# Antibody mutations against a Sodalis DUF1488 domain-containing protein

The target was a DUF1488 domain-containing protein from Sodalis.

Target sequence (residues unprefixed): MNQAIHFPDLEQWDAERQSVCFPALVGGMRAECQVSAGWLYSRFSSAAAESHPLALFRQHRLDVEDAMESLIAQGMDIDGRYCLS

Starting antibody Fv (heavy chain H:, light chain L:, each numbered sequentially): VH: EVQLLESGGGLVQPGGSLRLSCAASGFNFITYISSWVRQAPGKGLEWVSSILETLGSTYYADSVKGRFTISRDNSKNTLYLQMNSLRAEDTAVYYCARMIFDFSLGGLITVVWGQGTTVTVSS VL: QAVLTQPASLSASPGASASLTCTLRSGINVGAKRIYWYQQKPGSPPQYLLRYASDSRKQQGSGVPSRFSGSKDASANAGILLISGLQSEDEADYYCMIERSGGLVFGGGTKLTVL

Computed backbone of the complex, before any changes:
Amino acid sequence: MNQAIHFPDLEQWDAERQSVCFPALVGGMRAECQVSAGWLYSRFSSAAAESHPLALFRQHRLDVEDAMESLIAQGMDIDGRYCLS
Amino acid sequence: EVQLLESGGGLVQPGGSLRLSCAASGFNFITYISSWVRQAPGKGLEWVSSILETLGSTYYADSVKGRFTISRDNSKNTLYLQMNSLRAEDTAVYYCARMIFDFSLGGLITVVWGQGTTVTVSS
Amino acid sequence: QAVLTQPASLSASPGASASLTCTLRSGINVGAKRIYWYQQKPGSPPQYLLRYASDSRKQQGSGVPSRFSGSKDASANAGILLISGLQSEDEADYYCMIERSGGLVFGGGTKLTVL
Repeated sequence: MNQAIHFPDLEQWDAERQSVCFPALVGGMRAECQVSAGWLYSRFSSAAAESHPLALFRQHRLDVEDAMESLIAQGMDIDGRYCLS
Repeated sequence: EVQLLESGGGLVQPGGSLRLSCAASGFNFITYISSWVRQAPGKGLEWVSSILETLGSTYYADSVKGRFTISRDNSKNTLYLQMNSLRAEDTAVYYCARMIFDFSLGGLITVVWGQGTTVTVSS
Repeated sequence: QAVLTQPASLSASPGASASLTCTLRSGINVGAKRIYWYQQKPGSPPQYLLRYASDSRKQQGSGVPSRFSGSKDASANAGILLISGLQSEDEADYYCMIERSGGLVFGGGTKLTVL
């Protein structure tokens, strides 16, 4: 079943997890998402880039959302949190 | 379908207070963001305040911060805007707007607007 | 500097096309934002037209004619509302909007005149 997914513009850096954390609304229900700094740098960083992971997320948000939608569609959460790492 | 109805506008002197209400009717929807947006006579749309319903967090434009308070009563599906220390520049039509998941539309996101309620701040 | 900039007015002939732009402030990448568009006629509230993020991530509002469409011009850092086959009832004010930092940000609006 294809559910409507929306990602509120409420990302935050989580230094303990070394990840950008952000909510998703899946069929209107809240889910928690995160994407690691490592994942972001591996996909979007150039050799000269020194951007903070949060800035990189903001620059490439729609591509991160596409990857996250795939995880959500497959039900691939870990304890209610969808992780790209 | 989902409909929004604002009330509580009126004429008030500078320094006064008003409380605006926005009642939502309809079913098969979930609200993501509830917002107040105002429009001064002959001017464009200006965002005033939002509450992110699922997250419970509130946000305000700098021009109203400290004077206006957004709140809701989920048991009545009603949004409020408490406006204190009103100024002449707060004169506007105040719209409520909701970004919703509308399940009668297959769960697509849509934005619903009310008809507006007029606030006039004048001596 | 305004977050979203729209030209104040635009004129076009019936049957022609109008291209309404919504330029984002330097430092905000149009490629990373969903652009919402609204129509407002005199004396009426705004009405949702559509949202556009990409050709694969777009949504037409219920009952909005297909002659309204969204796109982006990355080189100009702008969202675009295209109205083709202009009709007299398309004469209205048009606003773009984005979500930002938990709030909403509107452009200043464009008054479209159909001559």

All structures and binding changes described here were predicted by computation, and none was measured.

## H:Y32->N

In CDR-H1, H:Y32 hydrogen-bonded to target H6 and packed against both H6 and L25. Asparagine left predicted binding about the same and was not kept. It still touched target L25, while new packing by H:M99 on H6 and H:F101 on I5 and G27 may have offset the lost bond.

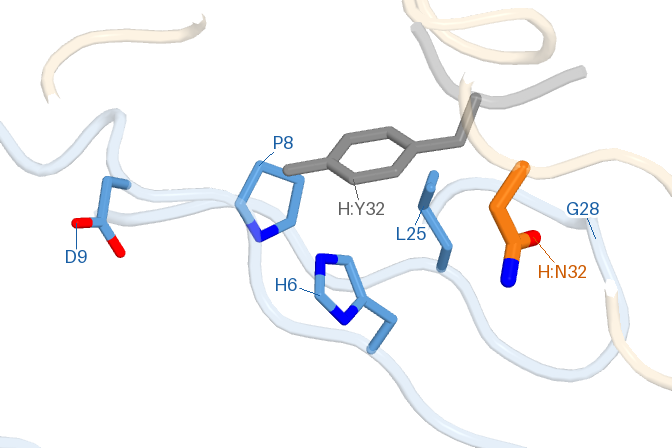
H:Y32->N with target H6, L25 and G28, showing the old side chain in gray, the new in orange and target residues in blue. Each close-up shows one of several predicted models, with close polar atoms joined by dashes; some don't hold up in repeat predictions, and the text doesn't count them.

## L:R100->N

L:R100 in CDR-L3 only grazed target D9. The mutation was not expected to alter affinity, and the start remained the running best. Asparagine stayed equally peripheral, suggesting that the charge contributed little. Elsewhere, H:L55 gained target P8 and H:T54 lost L25.

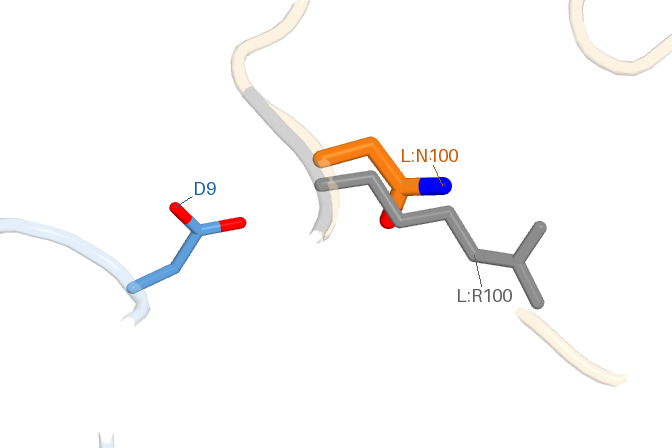
L:R100->N beside target D9.

## H:F103->I

The ring of H:F103, in CDR-H3, brushed target G27. By the model, the isoleucine mutant was about as likely to bind, and it was set aside. Isoleucine made no consistent target contact, so this position probably lay outside the working interface.

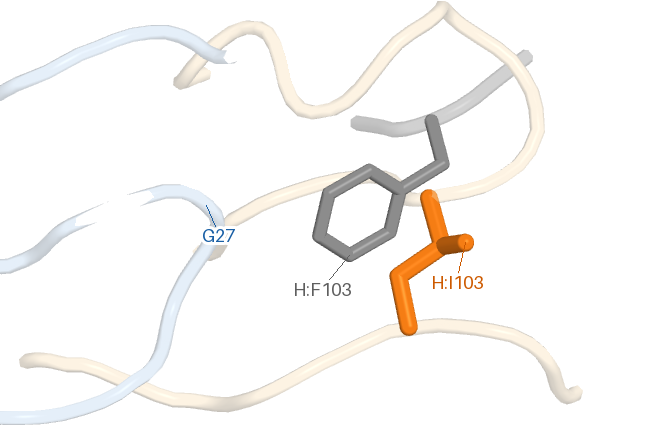
H:F103->I with target G27.

## L:A32->F and L:R34->S

In CDR-L1, L:A32 rested against target Q59, while L:R34 hydrogen-bonded to the F7 backbone and formed a salt bridge with E65. With both mutated, predicted binding was far weaker, and the pair was dropped. The model could not place this mutant reliably. Crowding by phenylalanine or loss of the arginine's polar contacts could have been responsible.

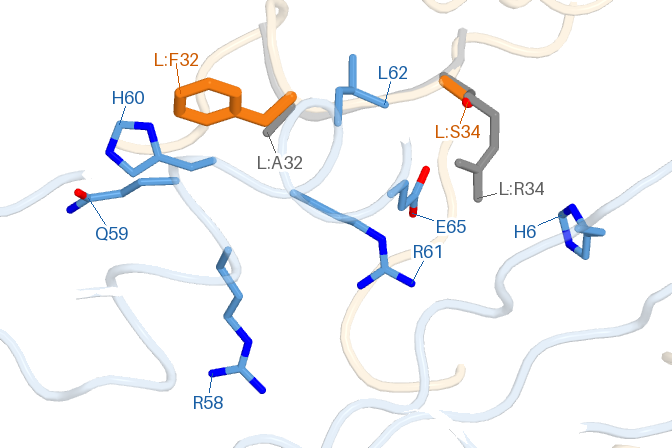
L:A32->F and L:R34->S with target H6, Q59, L62 and E65.

## L:R57->Y

L:R57 in CDR-L2 formed salt bridges with target E65, D66 and E69 and a hydrogen bond to the L62 backbone. Tyrosine was predicted to destabilize the complex, so arginine stayed. No dependable bound structure emerged, but a neutral ring was presumably a poor substitute for a positive charge beside this acidic helix.

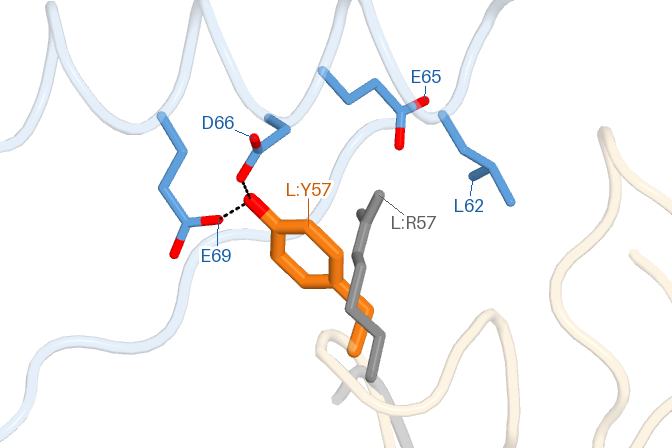
L:R57->Y with target L62, E65, D66 and E69.

## L:E99->K

L:E99 in CDR-L3 made a hydrogen bond to target H6. Lysine was expected to reduce affinity sharply and was rejected. The mutant's binding geometry was uncertain. Glutamate can accept a hydrogen bond from histidine, whereas a charged lysine side chain cannot, which may explain the loss.

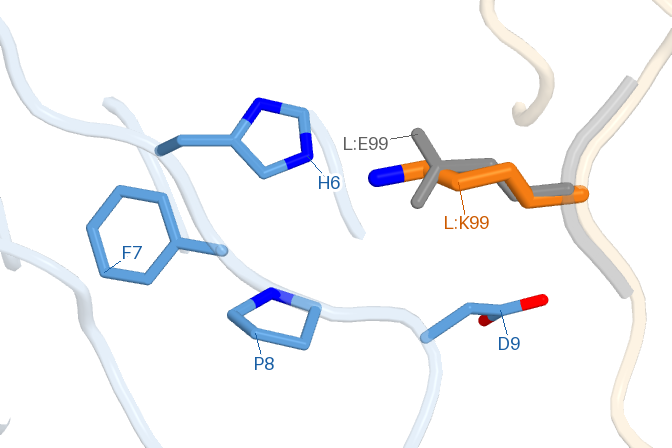
L:E99->K overlaid on the earlier design's pose, with target H6, F7, P8 and D9.

## H:Y32->L

This mutation replaced the CDR-H1 tyrosine that hydrogen-bonded to target H6 and lay against H6 and L25. Predicted binding was stronger, and the mutant became the running best. Leucine retained the L25 contact, H:M99 gained packing on target H6 and L:R57 on D66, and H:T54 lost L25. Asparagine had also kept L25 and brought in H:M99 without benefit, so leucine's advantage probably came from its better hydrophobic match to L25.

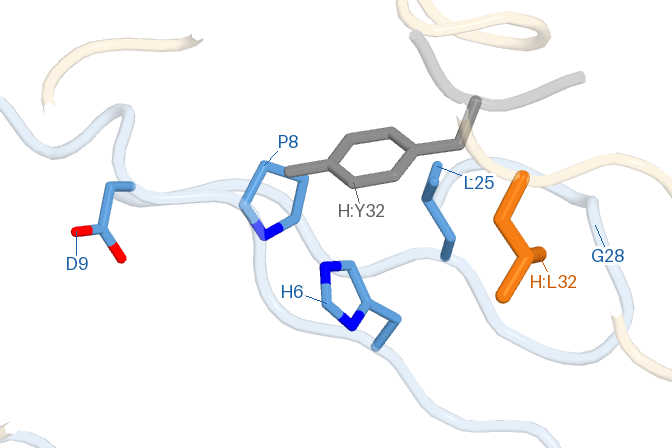
H:Y32->L with target H6, L25 and G28.

## H:F101->T

In the new running best, H:F101 of CDR-H3 packed against target A4. Threonine made little difference to predicted binding and was not carried forward. It scarcely reached A4, but H:I109 picked up that contact, perhaps compensating for the missing ring.

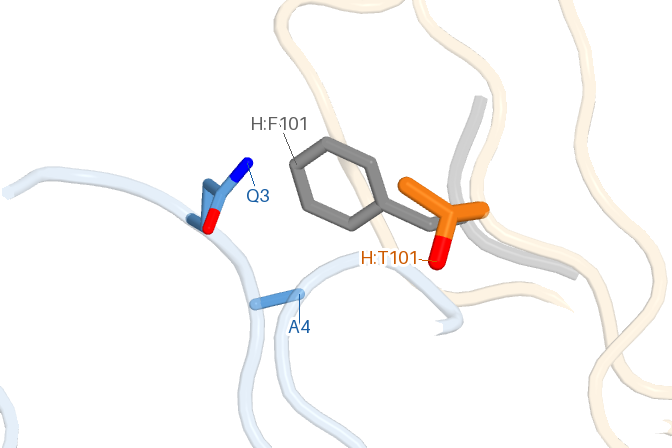
H:F101->T beside target Q3 and A4.

## L:R57->F

L:R57 now lay against target D66 and formed a salt bridge with it. By the model, the phenylalanine mutant was far less likely to bind, and it was discarded. Its contacts could not be assigned with confidence. As with tyrosine, the likely problem was an uncharged ring facing carboxylates.

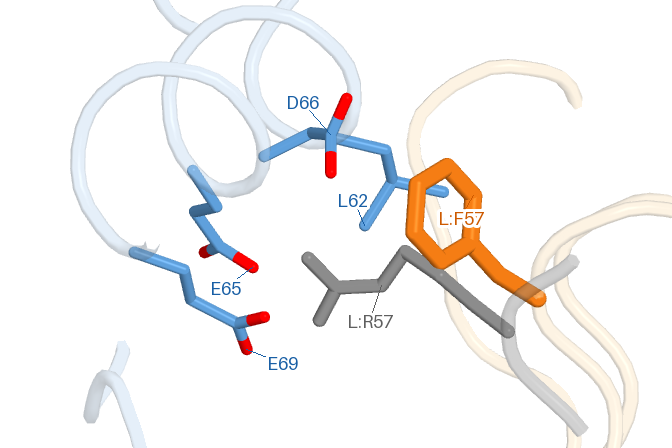
L:R57->F with target L62, E65, D66 and E69.

## L:R34->L

Here L:R34, the CDR-L1 partner of target E65 and the F7 backbone, was mutated alone. Leucine was expected to reduce affinity and was not retained. It only skimmed target L62, and a hydrocarbon side chain could supply neither the salt bridge nor the hydrogen bond, probably the main cost. H:T54 also lost a hydrogen bond to the target G28 backbone, and L:R57 shifted its packing from D66 to E65.

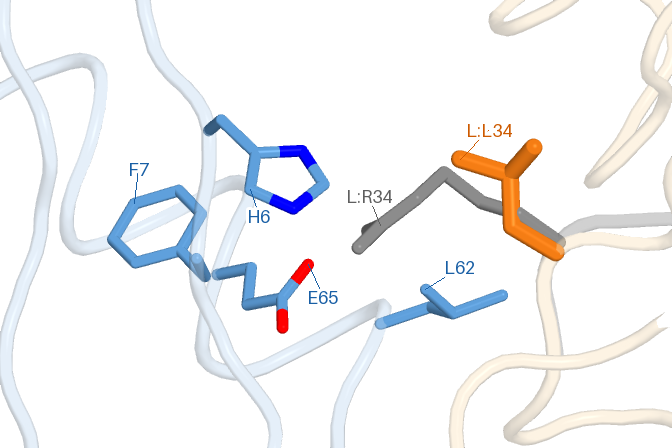
L:R34->L with target H6, F7, L62 and E65.

## L:A32->G

Glycine removed the methyl group of L:A32, the CDR-L1 residue resting on target Q59. The complex was predicted to be about as stable, so alanine stayed. Glycine made only glancing contact with target R58, Q59, R61 and L62, suggesting that the methyl's packing was dispensable.

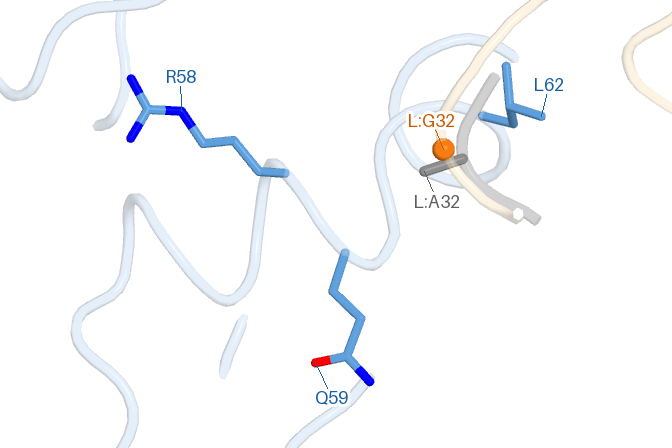
L:A32->G with target R58, Q59 and L62.

## L:R57->K

Lysine replaced the CDR-L2 arginine that packed against target D66 and paired with its charge. The mutation was predicted to stabilize the complex and joined H:Y32->L in the running best. Lysine formed salt bridges with target D66 and E69. Meanwhile, H:L32 gained packing on target H6, and H:T54 lost its bond to the G28 backbone. Together with the aromatic mutants, this pointed to a need for positive charge, with the slimmer lysine perhaps fitting the helix more easily than arginine.

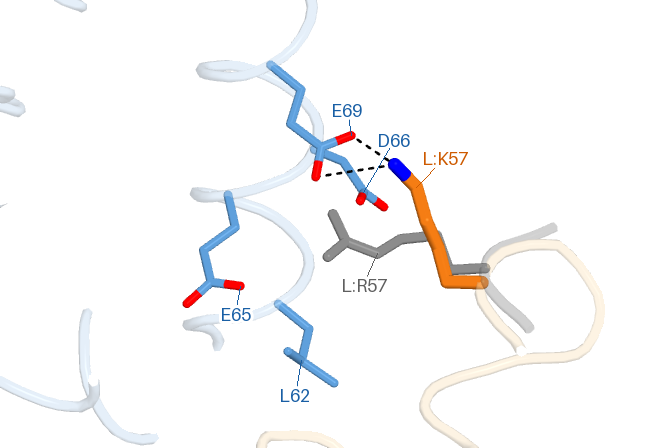
L:R57->K with target L62, E65, D66 and E69.

## L:E99->D

Aspartate shortened L:E99, the CDR-L3 hydrogen-bond partner of target H6, by one methylene while preserving its charge. Predicted binding was much weaker, and glutamate was kept. Aspartate made only marginal contact with target H6 and D9, and H:L32 lost its packing on H6. Negative charge alone was apparently insufficient without the length to reach the histidine.

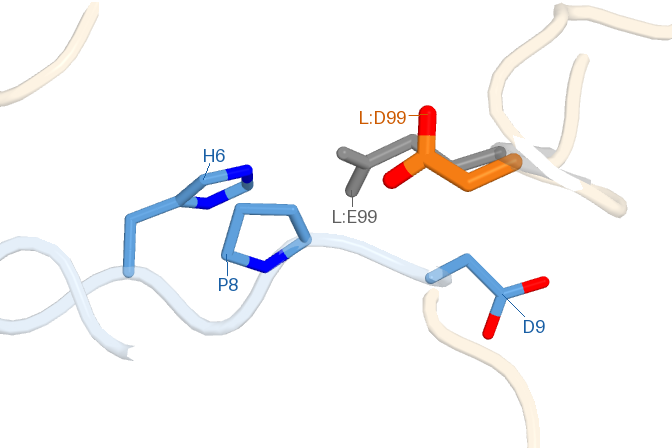
L:E99->D with target H6, P8 and D9.

## H:L52->I and H:T54->A

In CDR-H2, H:L52 packed against target P8 and L10, and H:T54 against G28. The pair of mutations was expected to enhance affinity greatly, and both entered the running best. Isoleucine contacted target P8 and L25, alanine settled against M29 and R30, and L:G102 gained a backbone-to-backbone hydrogen bond with D9. Different branching and a smaller neighbor may have let the loop sit more snugly, although neither mutation was tried alone.

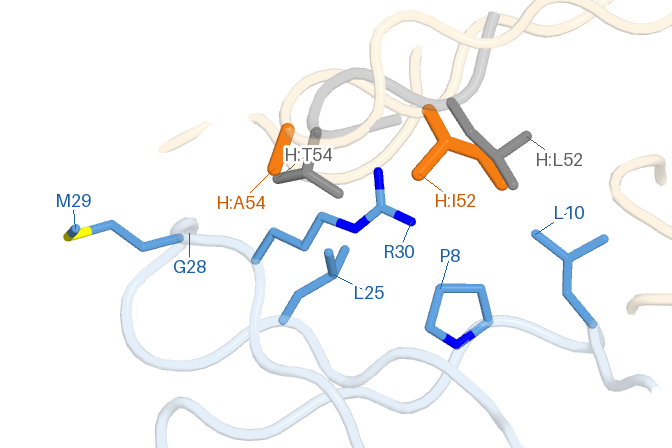
H:L52->I and H:T54->A with target P8, L10, L25, G28, M29 and R30.

## L:A32->E and L:E99->L

L:A32 in CDR-L1 still touched target Q59, and L:E99 in CDR-L3 still hydrogen-bonded to H6. Mutating both was predicted to destabilize the complex severely, so neither change was kept. The model found no convincing bound arrangement. Losing the H6 bond would fit the other L:E99 mutants, but the new charge at position 32 could also have contributed.

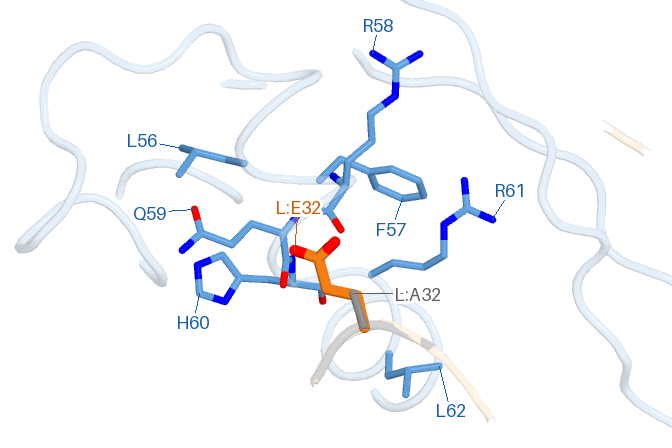
L:A32->E overlaid on the earlier design's pose, with target R58, Q59, R61 and L62.

## H:I109->Q

H:I109 in CDR-H3 leaned against target H6. With glutamine, expected affinity was essentially unchanged, and the running best stood. Glutamine hydrogen-bonded to H6, and H:F101 gained packing on target I5. A polar contact seemed to replace a nonpolar one of similar value.

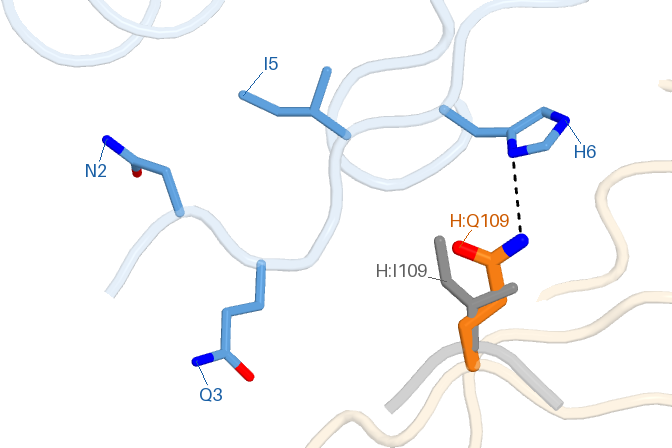
H:I109->Q with target N2, Q3, I5 and H6.

## L:S101->N

L:S101 in CDR-L3 used its backbone to hydrogen-bond with target D9, including the D9 backbone. By the model, the asparagine mutant was about equally likely to bind, and serine was retained. The same bonds persisted, probably because they did not depend on the binder's side chain.

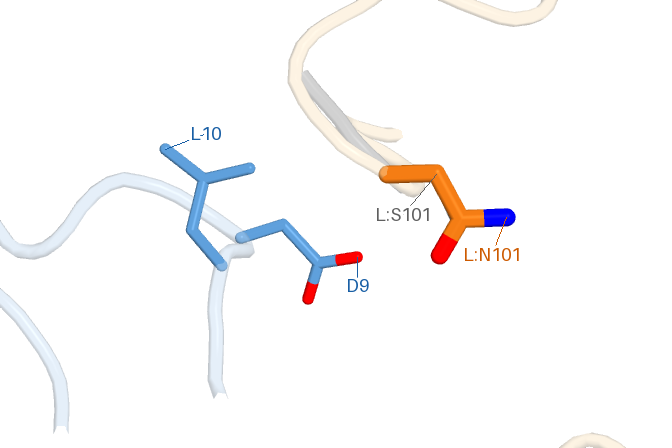
L:S101->N beside target D9 and L10.

## The design with H:Y32->L, H:L52->I, H:T54->A and L:R57->K

The best design overall carried these four mutations. Its predicted binding was far stronger than that of the start, and its interface was modelled with confidence.

Final sequence: VH: EVQLLESGGGLVQPGGSLRLSCAASGFNFITLISSWVRQAPGKGLEWVSSIIEALGSTYYADSVKGRFTISRDNSKNTLYLQMNSLRAEDTAVYYCARMIFDFSLGGLITVVWGQGTTVTVSS VL: QAVLTQPASLSASPGASASLTCTLRSGINVGAKRIYWYQQKPGSPPQYLLRYASDSKKQQGSGVPSRFSGSKDASANAGILLISGLQSEDEADYYCMIERSGGLVFGGGTKLTVL

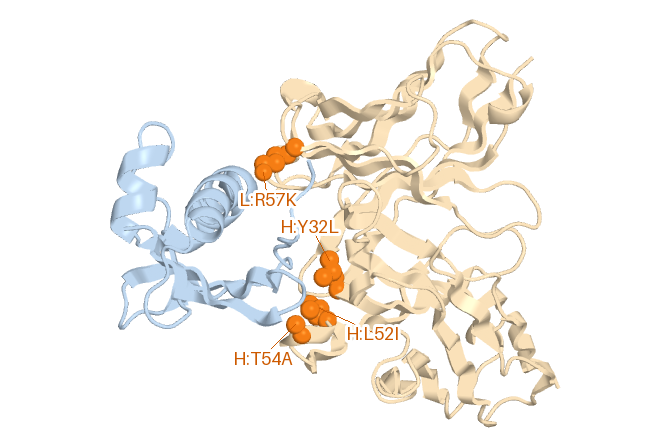
The whole final complex, with the target in pale blue, the binder in pale orange and side chains that differ from the start as orange spheres.

## What the predictions favored

On the light chain, the predictions favored specific polar partners. The target's acidic helix was best met by positive charges, with L:R34 pairing with E65 while bonding to the F7 backbone, and L:K57 pairing with E69. Target H6 called for the full reach of glutamate at L:E99. Target D9 was held by L:K33 and the backbones of L:S101 and L:G102.

On the heavy chain, they favored compact nonpolar side chains: H:L32 against target L25, and the combination of H:I52 against P8 and L25 with H:A54 against M29 and R30. H:F101, H:F103, H:I109, L:R100 and L:S101 each tolerated the substitution tried, and L:A32 tolerated glycine.

By the model, the changes to avoid were aromatic rings in place of the charge at L:K57, loss of the arginine at L:R34, and shortening or reversing the charge of L:E99. Larger residues at L:A32 remained unresolved, because they appeared only alongside mutations of those polar partners.